Substitutions in a minibinder against a bacterial DinB-like protein

The target is a bacterial DinB-like domain-containing protein, possibly just one domain of it. Its binding site combines helices bearing aromatic side chains and serines with nearby loops and the N-terminus.

Target sequence: MARPATKDELLALSNKNYLKLTELVNSLSEEEQKMKFPFEDRDKNIRDVLGHLHEWHLMMIKWYTAGMKGEKPVIPAEGFTWKTLPDLNAVIWEKYQNVNLEDVKKKLNDSHNEIEALIKSHTNDELFTKKLYPWTKTTSLGSYFISSTSSHYDWAYKKIQKFTKSLK

Starting design, a helical minibinder of 79 residues: MSIAEILEAAKEVVKAILKKIDDDLKKEVSERAEKILKKAKKKGSKKKAKDILIILIAMDEDPDFAEPMLDAMEEIVNQ

Predicted complex (target, then binder):
């Protein structure tokens, strides 16, 4: 998939991929939406996938908030580095085991809207000029938003689509 | 594993990443990873080579944040 290169492309692709994802989930019966995946994966059901997306939104917002104040955000998270990403994702998975599917859907929708508002609050140049902010280092603020939205929604869509195909 | 074996495994992981990553990131990942691996070989540190391999394996599982992961690997080899 090609990454968006402009603010307008990012907003369009983020919303397109978000709608594709939510429409795929909602096409399933309530019972099907709660079923365990028949394949081996960290994520055992749709709730786990959506919780993973939501937590990564919250991490992005935390990085953004600290970084835009001129502080050095802890990336990816306190106590973790990119070397321990699988451990971080396992901790995230555990966090959502006591959150039901409908609550996760609302949380994800709220954080998607919050990220969209952050994107809208910046100019195209602020989003896509590389190295503009110290905390984004060699890349751009827009690249971080892409990774948190359009690209991540596509990843979730593909996993859930694999599940929906197993039902037929 | 020797440093040579670790770096060879890392090259194979980069090939796998390039098959799945967004087209507009392929050149950047390929070029930056090559430079990182060459520098790791020159440093001769088995620990640095292993840390780079670990991050590449994480990138292969989830390449969305490839650019920050490349930054982390560069920091490792530049210390």
């Amino acid at each position: 998939m090609a990454r968006p290169a402009t603010k307008d492309e990012l907003l369009a692709l983020s919303n397109k991929n978000y709608l594709k994802l939510t429409e795929l989930v909602n096409s399933l019966s309530e019972e099907e939406q709660k079923m365990k995946f028949p394949f081996e994966d960290r994520d055992k059901n749709i709730r786990d996938v959506l919780g993973h997306l939501h937590e990564w939104h919250l991490m992005m917002i935390k990085w953004y908030t600290a970084g835009m104040k001129g502080e050095k955000p802890v990336i990816p998270a306190e106590g973790f580095t990119w070397k321990t990403l699988p451990d971080l994702n396992a901790v995230i998975w555990e966090k959502y085991q006591n959150v039901n599917l409908e609550d996760v859907k609302k949380k994800l929708n709220d954080s998607h809207n919050e990220i969209e508002a952050l994107i809208k609050s910046h100019t195209n140049d602020e989003l896509f000029t590389k190295k503009l902010y110290p905390w984004t280092k060699t890349t751009s603020l827009g690249s971080y938003f892409i990774s948190s939205t359009s690209s991540h929604y596509d990843w979730a869509y593909k996993k859930i689509q694999k599940f929906t195909k197993s039902l037929k | 594993m020797s440093i040579a074996e670790i770096l060879e495994a890392a090259k194979e992981v980069v090939k796998a990443i390039l098959k799945k990553i967004d087209d507009d990131l392929k050149k950047e990942v390929s070029e930056r990873a090559e430079k990182i691996l060459k520098k790791a070989k020159k440093k001769g540190s088995k620990k640095k080579a292993k840390d780079i391999l670990i991050i590449l394996i994480a990138m292969d599982e989830d390449p969305d944040f490839a650019e920050p992961m490349l930054d982390a690997m560069e920091e490792i080899v530049n210390q």

All structures and substitution effects described here are computed predictions, not measurements.

At the start, binder F65, in the loop before helix 4, sits among target W56, W63, W82 and Y144. Binder helix 3 lies against target W82, K83 and L85, while helix 4 reaches target K137 to T139. Binder D22, D24 and L25, around the start of helix 2, meet target R3.

The first variant, I55L, ranks about level with the starting design. Either side chain on helix 3 touches target W82 and K83, suggesting that these similar hydrophobic residues do the same job. Contacts with target T138 and L85 disappear elsewhere at no evident cost. The starting design is kept.

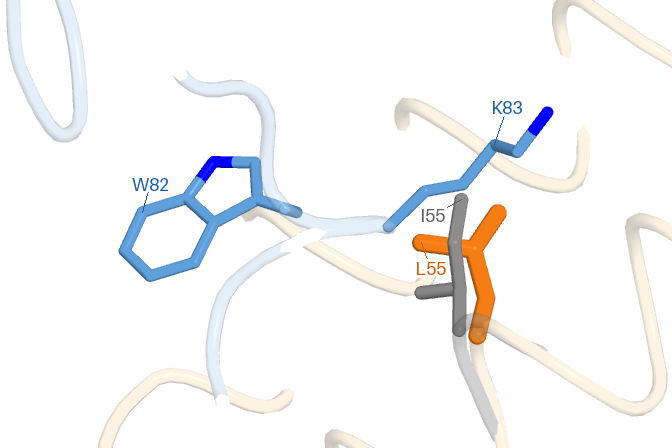
I55L beside target W82 and K83, with the old side chain in gray, the new one in orange and target residues in blue. The close-ups each come from a single predicted structure, whose polar contacts are dashed; the text goes by what most predictions agree on, which may be fewer bonds.

F65W is predicted to stabilize the complex. Tryptophan has the same partners as phenylalanine: target W56, W63, W82, Y144 and S147. Its larger ring system probably fills this aromatic pocket more fully and buries more nonpolar surface. This variant becomes the best design so far.

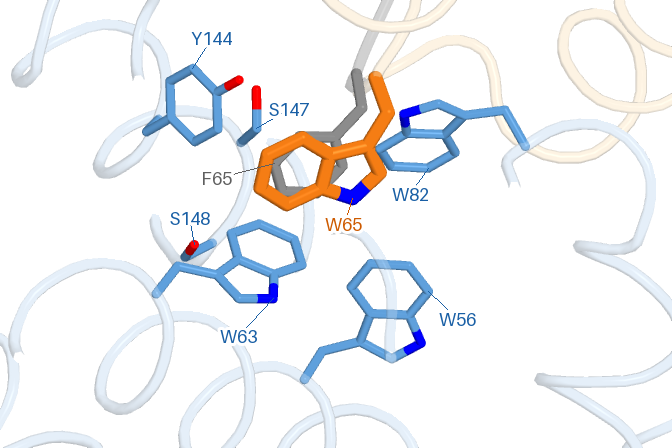
F65W among target W56, W63, W82, Y144, S147 and S148.

Adding D22A/D64N, both in binder loops, gives a variant that ranks higher. Binder A22 still touches target R3 but gives up the salt bridge, while neighboring D23 gains hydrogen bonds to the backbone of target M1. Binder N64 keeps its backbone hydrogen bond to target S147, loses contact with S151, and adds a hydrogen bond to the S147 backbone, plausibly because an amide can donate where a carboxylate cannot. Either substitution could account for the gain, and both are carried forward.

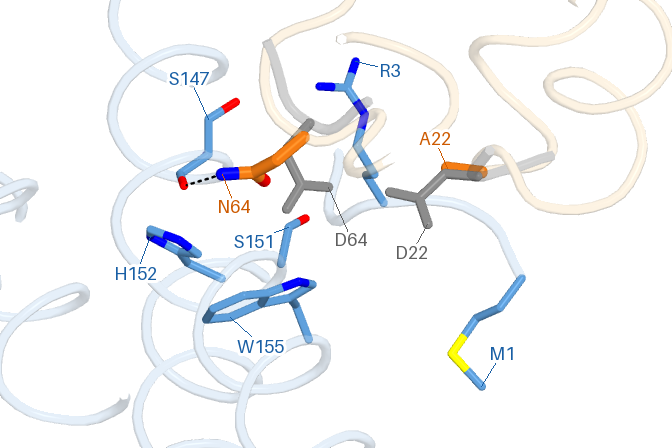
D22A/D64N with target M1, R3, S147, S151, H152 and W155.

W65I ranks far lower than the best design so far. Isoleucine still reaches target W56 and W82 and picks up H152, but loses W63, Y144 and S147. The binder shifts, giving up contacts at the target's N-terminus. A small branched side chain apparently cannot fill the space that suits phenylalanine and suits tryptophan better, so W65 stays.

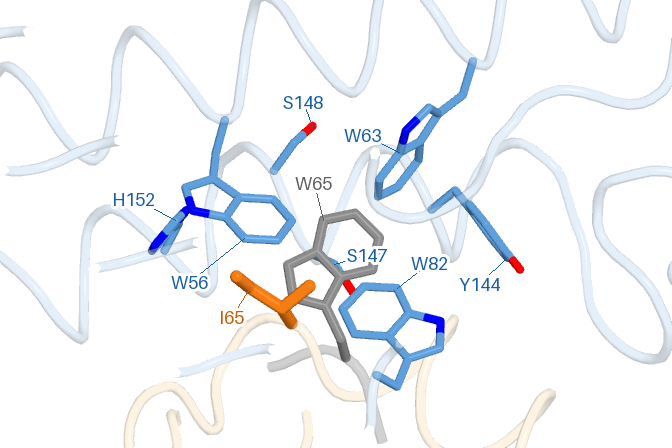
W65I with target W56, W63, W82, Y144, S147, S148 and H152.

D23P, at the start of helix 2, leaves the ranking essentially unchanged. Proline rests against target M1 and A2 as aspartate does, but makes none of its hydrogen bonds to M1. Those bonds may be worth little, or proline's good fit at a helix start may offset their loss. The binder keeps D23.

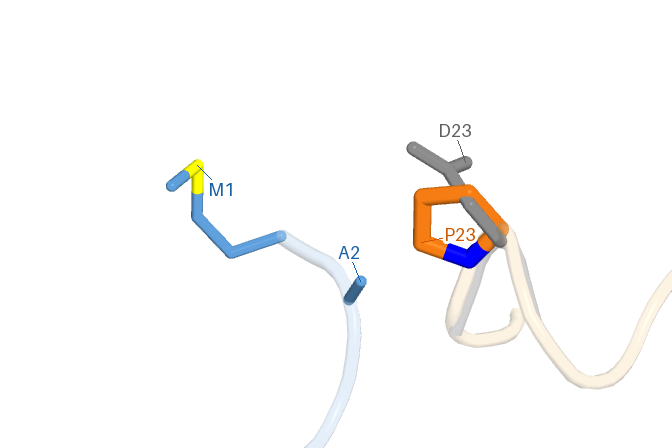
D23P next to target M1 and A2.

With A58N, the complex is predicted to be more stable. Alanine on helix 3 only grazes target W82 and L85, whereas asparagine hydrogen-bonds to the backbone of W82 and K83 and lies against L85 and P86. A salt bridge also appears between binder E28 and target K130. The short amide probably helps by satisfying backbone groups that a methyl cannot, and N58 joins the best design so far.

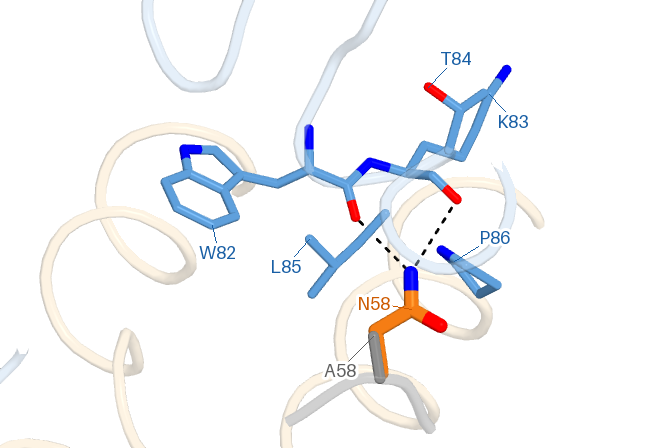
A58N alongside target W82, K83, T84, L85 and P86.

D24Q is predicted to destabilize the complex greatly. On helix 2, aspartate touches target A2 and holds target R3 through both a salt bridge and a hydrogen bond to its backbone. Glutamine finds no lasting partner, and binder A22 and D23 also lose contacts with the target's N-terminus. New contacts from binder N64 to target S151 and H152 do not compensate. The short, charged side chain seems to secure this whole corner of the interface, and it is retained.

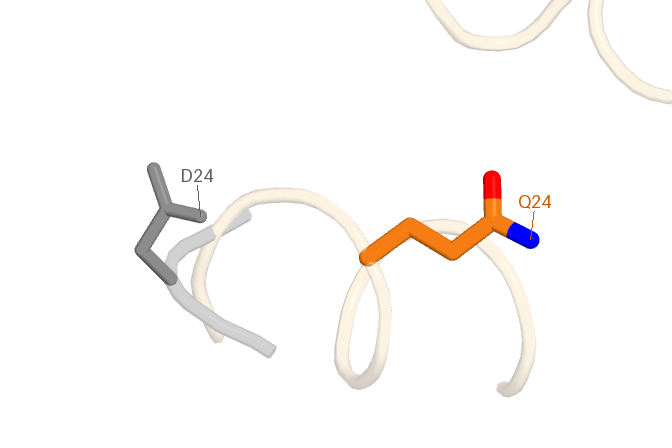
D24Q, with the old binder laid onto the new pose and no target residue near enough to draw.

I54V makes no appreciable difference to the ranking. Valine is one carbon smaller but still reaches target K83 from helix 3, so that carbon appears to add little. The best design so far keeps I54.

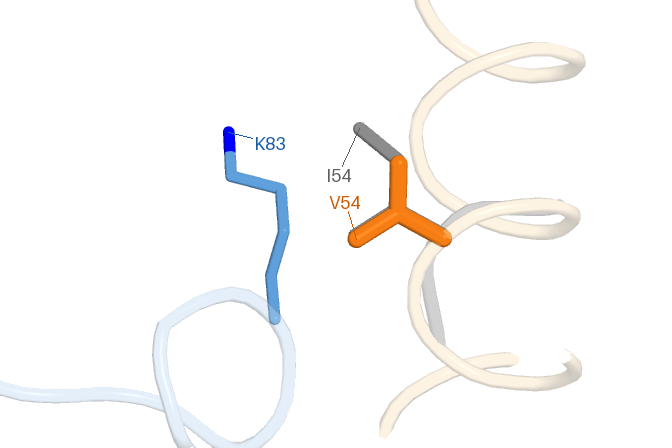
I54V beside target K83.

The variant D23M/M69I ranks much lower and is set aside. Binder M23 loses the aspartate's hold on target M1, and binder A22 and D24 lose N-terminal contacts too. On helix 4, I69 touches target W82 just as methionine does. The visible losses cluster around position 23, but proline is tolerated there, so a β-branched residue at 69 might instead be disturbing how the binder sits. The pair does not separate these possibilities.

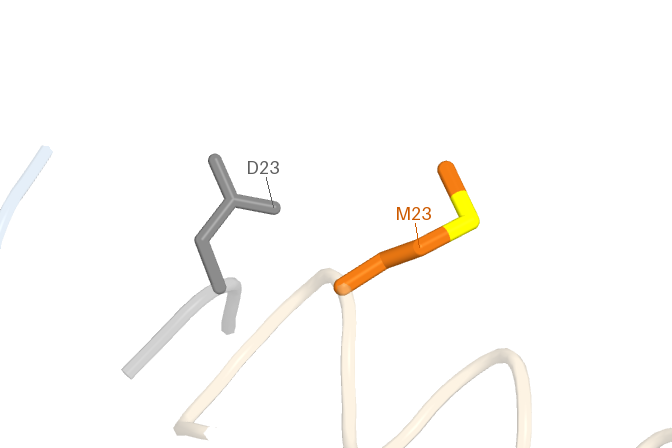
D23M, with the old binder overlaid on the new pose and no target residue within drawing range.

D24F also falls far lower in the ranking. Phenylalanine only brushes target M1 and D154, and its ring can replace neither the salt bridge nor the hydrogen bond to target R3. Binder K26 now touches R3, but A22 and D23 again lose contacts. As with glutamine, the missing carboxylate is the likely cause.

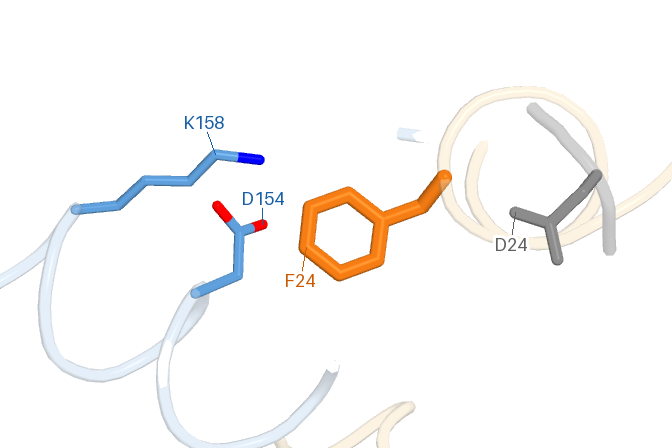
D24F near target D154 and K158, with the old binder laid onto the new pose.

I55W is predicted to be strongly destabilizing. Tryptophan keeps the contact with target K83 and adds W82, while binder D24 loses touch with target A2. These small changes do not explain so large a drop. Since leucine was tolerated in the starting design, the bulk of the ring may be the difficulty. I55 stays.

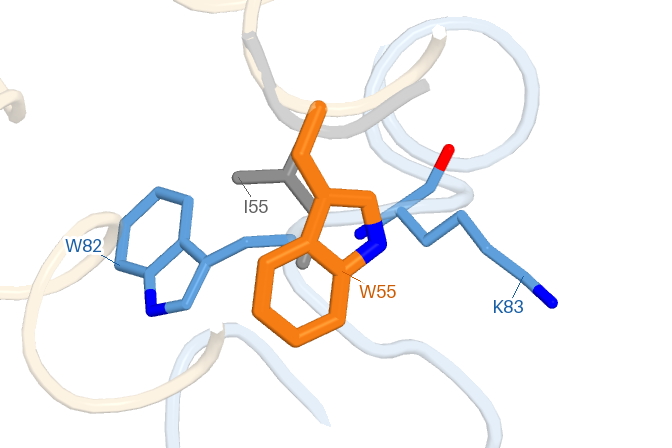
I55W with target W82 and K83.

A16K ranks about the same as the best design so far and is not adopted. Neither residue at this helix 1 position has a persistent target contact, which probably leaves the added charge with little to affect.

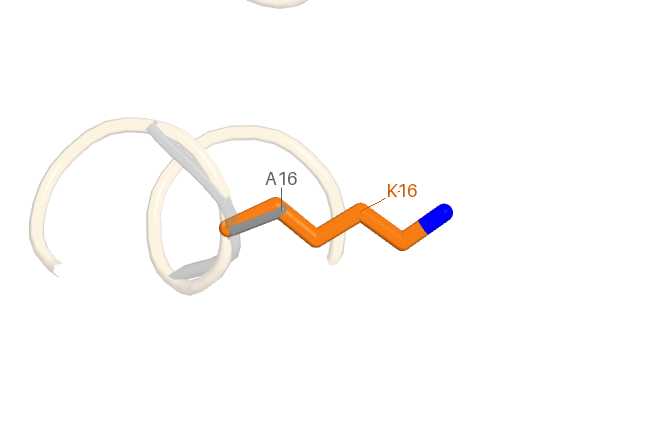
A16K, with no target residue close enough to show.

For D23L/D71Y, the predicted effect is roughly neutral. Binder L23 preserves the backbone-to-backbone hydrogen bond with target M1 and touches A2, though the side-chain bond is gone. On helix 4, Y71 still lies against target K137 and T138 but lacks aspartate's hydrogen bond to T138, and binder E75 loses its salt bridge to K137. Unless the substitutions offset each other, these polar contacts seem dispensable. Neither substitution is kept.

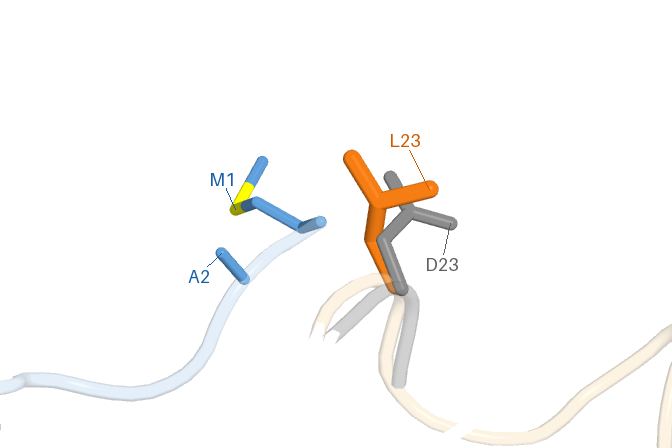
D23L next to target M1 and A2.

I54A ranks neither appreciably higher nor lower. Alanine scarcely reaches target K83, which suggests that isoleucine's contact with that lysine contributes little.

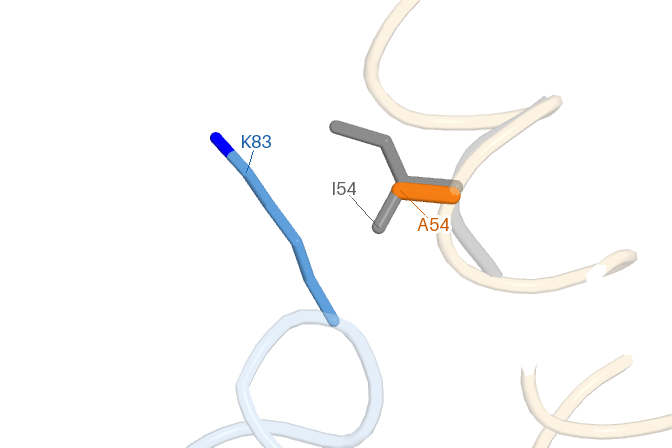
I54A near target K83.

I54F likewise ties with the best design so far. Phenylalanine takes over the contact with target K83 and gains no new partner. With small, branched and aromatic residues all accepted, position 54 probably lies at a roomy edge of the interface. Isoleucine remains.

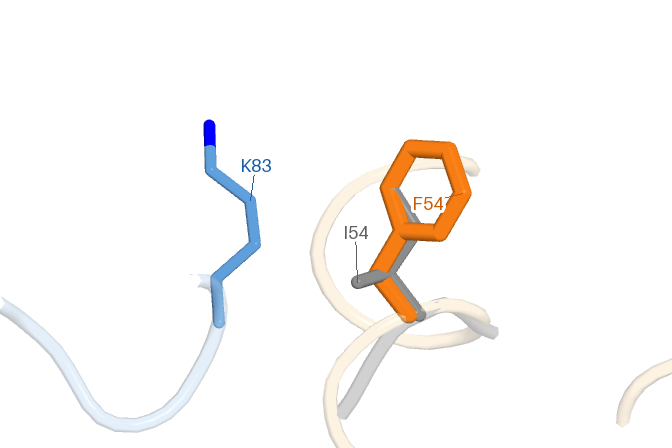
I54F beside target K83.

D24Y/N64H is predicted to destabilize the complex severely. Binder Y24 loses target A2 and R3 and merely skims S151, while binder A22 and D23 lose N-terminal contacts. Binder H64 keeps its backbone hydrogen bond to target S147 and adds contacts with S151 and H152, but lacks asparagine's side-chain bond. The single substitutions at position 24 make D24Y the likelier cause, although N64H is not tested alone.

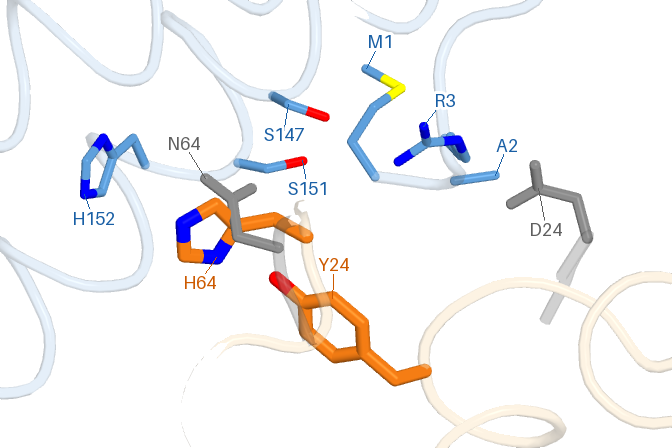
D24Y/N64H with target M1, A2, R3, S147, S151 and H152.

The best design overall carries D22A/A58N/D64N/F65W. It ranks far higher than the starting design, and its interface is predicted with confidence.

Final sequence: MSIAEILEAAKEVVKAILKKIADDLKKEVSERAEKILKKAKKKGSKKKAKDILIILINMDEDPNWAEPMLDAMEEIVNQ

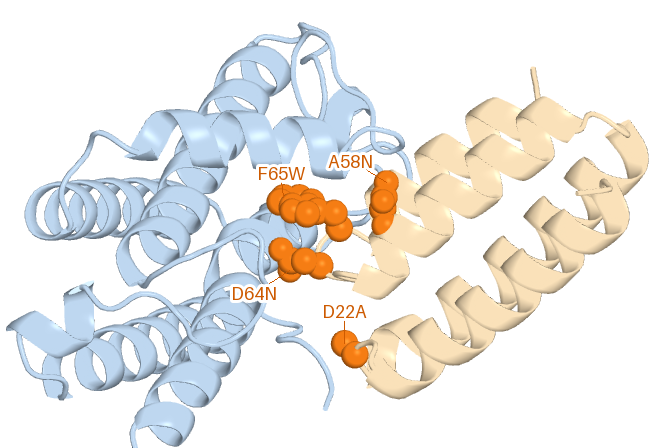
The final complex, with the target in pale blue, the binder in pale orange and the side chains of D22A/A58N/D64N/F65W as orange spheres.

Against this target, the predictions favor two anchors on the binder: a large aromatic residue at 65, best of those tried as tryptophan, for the pocket of target W56, W63, W82 and Y144, and aspartate at 24 for the charge and backbone of target R3. They also favor short amides that reach the target's backbone. Asparagine at binder position 58 helps by itself, while asparagine at 64 is supported only together with alanine at 22.

Binder position 55 suits a medium aliphatic side chain, whereas 16 and 54 are indifferent to the substitutions tried. The predictions argue against isoleucine at 65, tryptophan at 55, uncharged replacements at 24 and the D23M/M69I pair. Extra contacts near target S151 and H152 do not make up for a lost hold on the target's N-terminus in any of these modelled variants.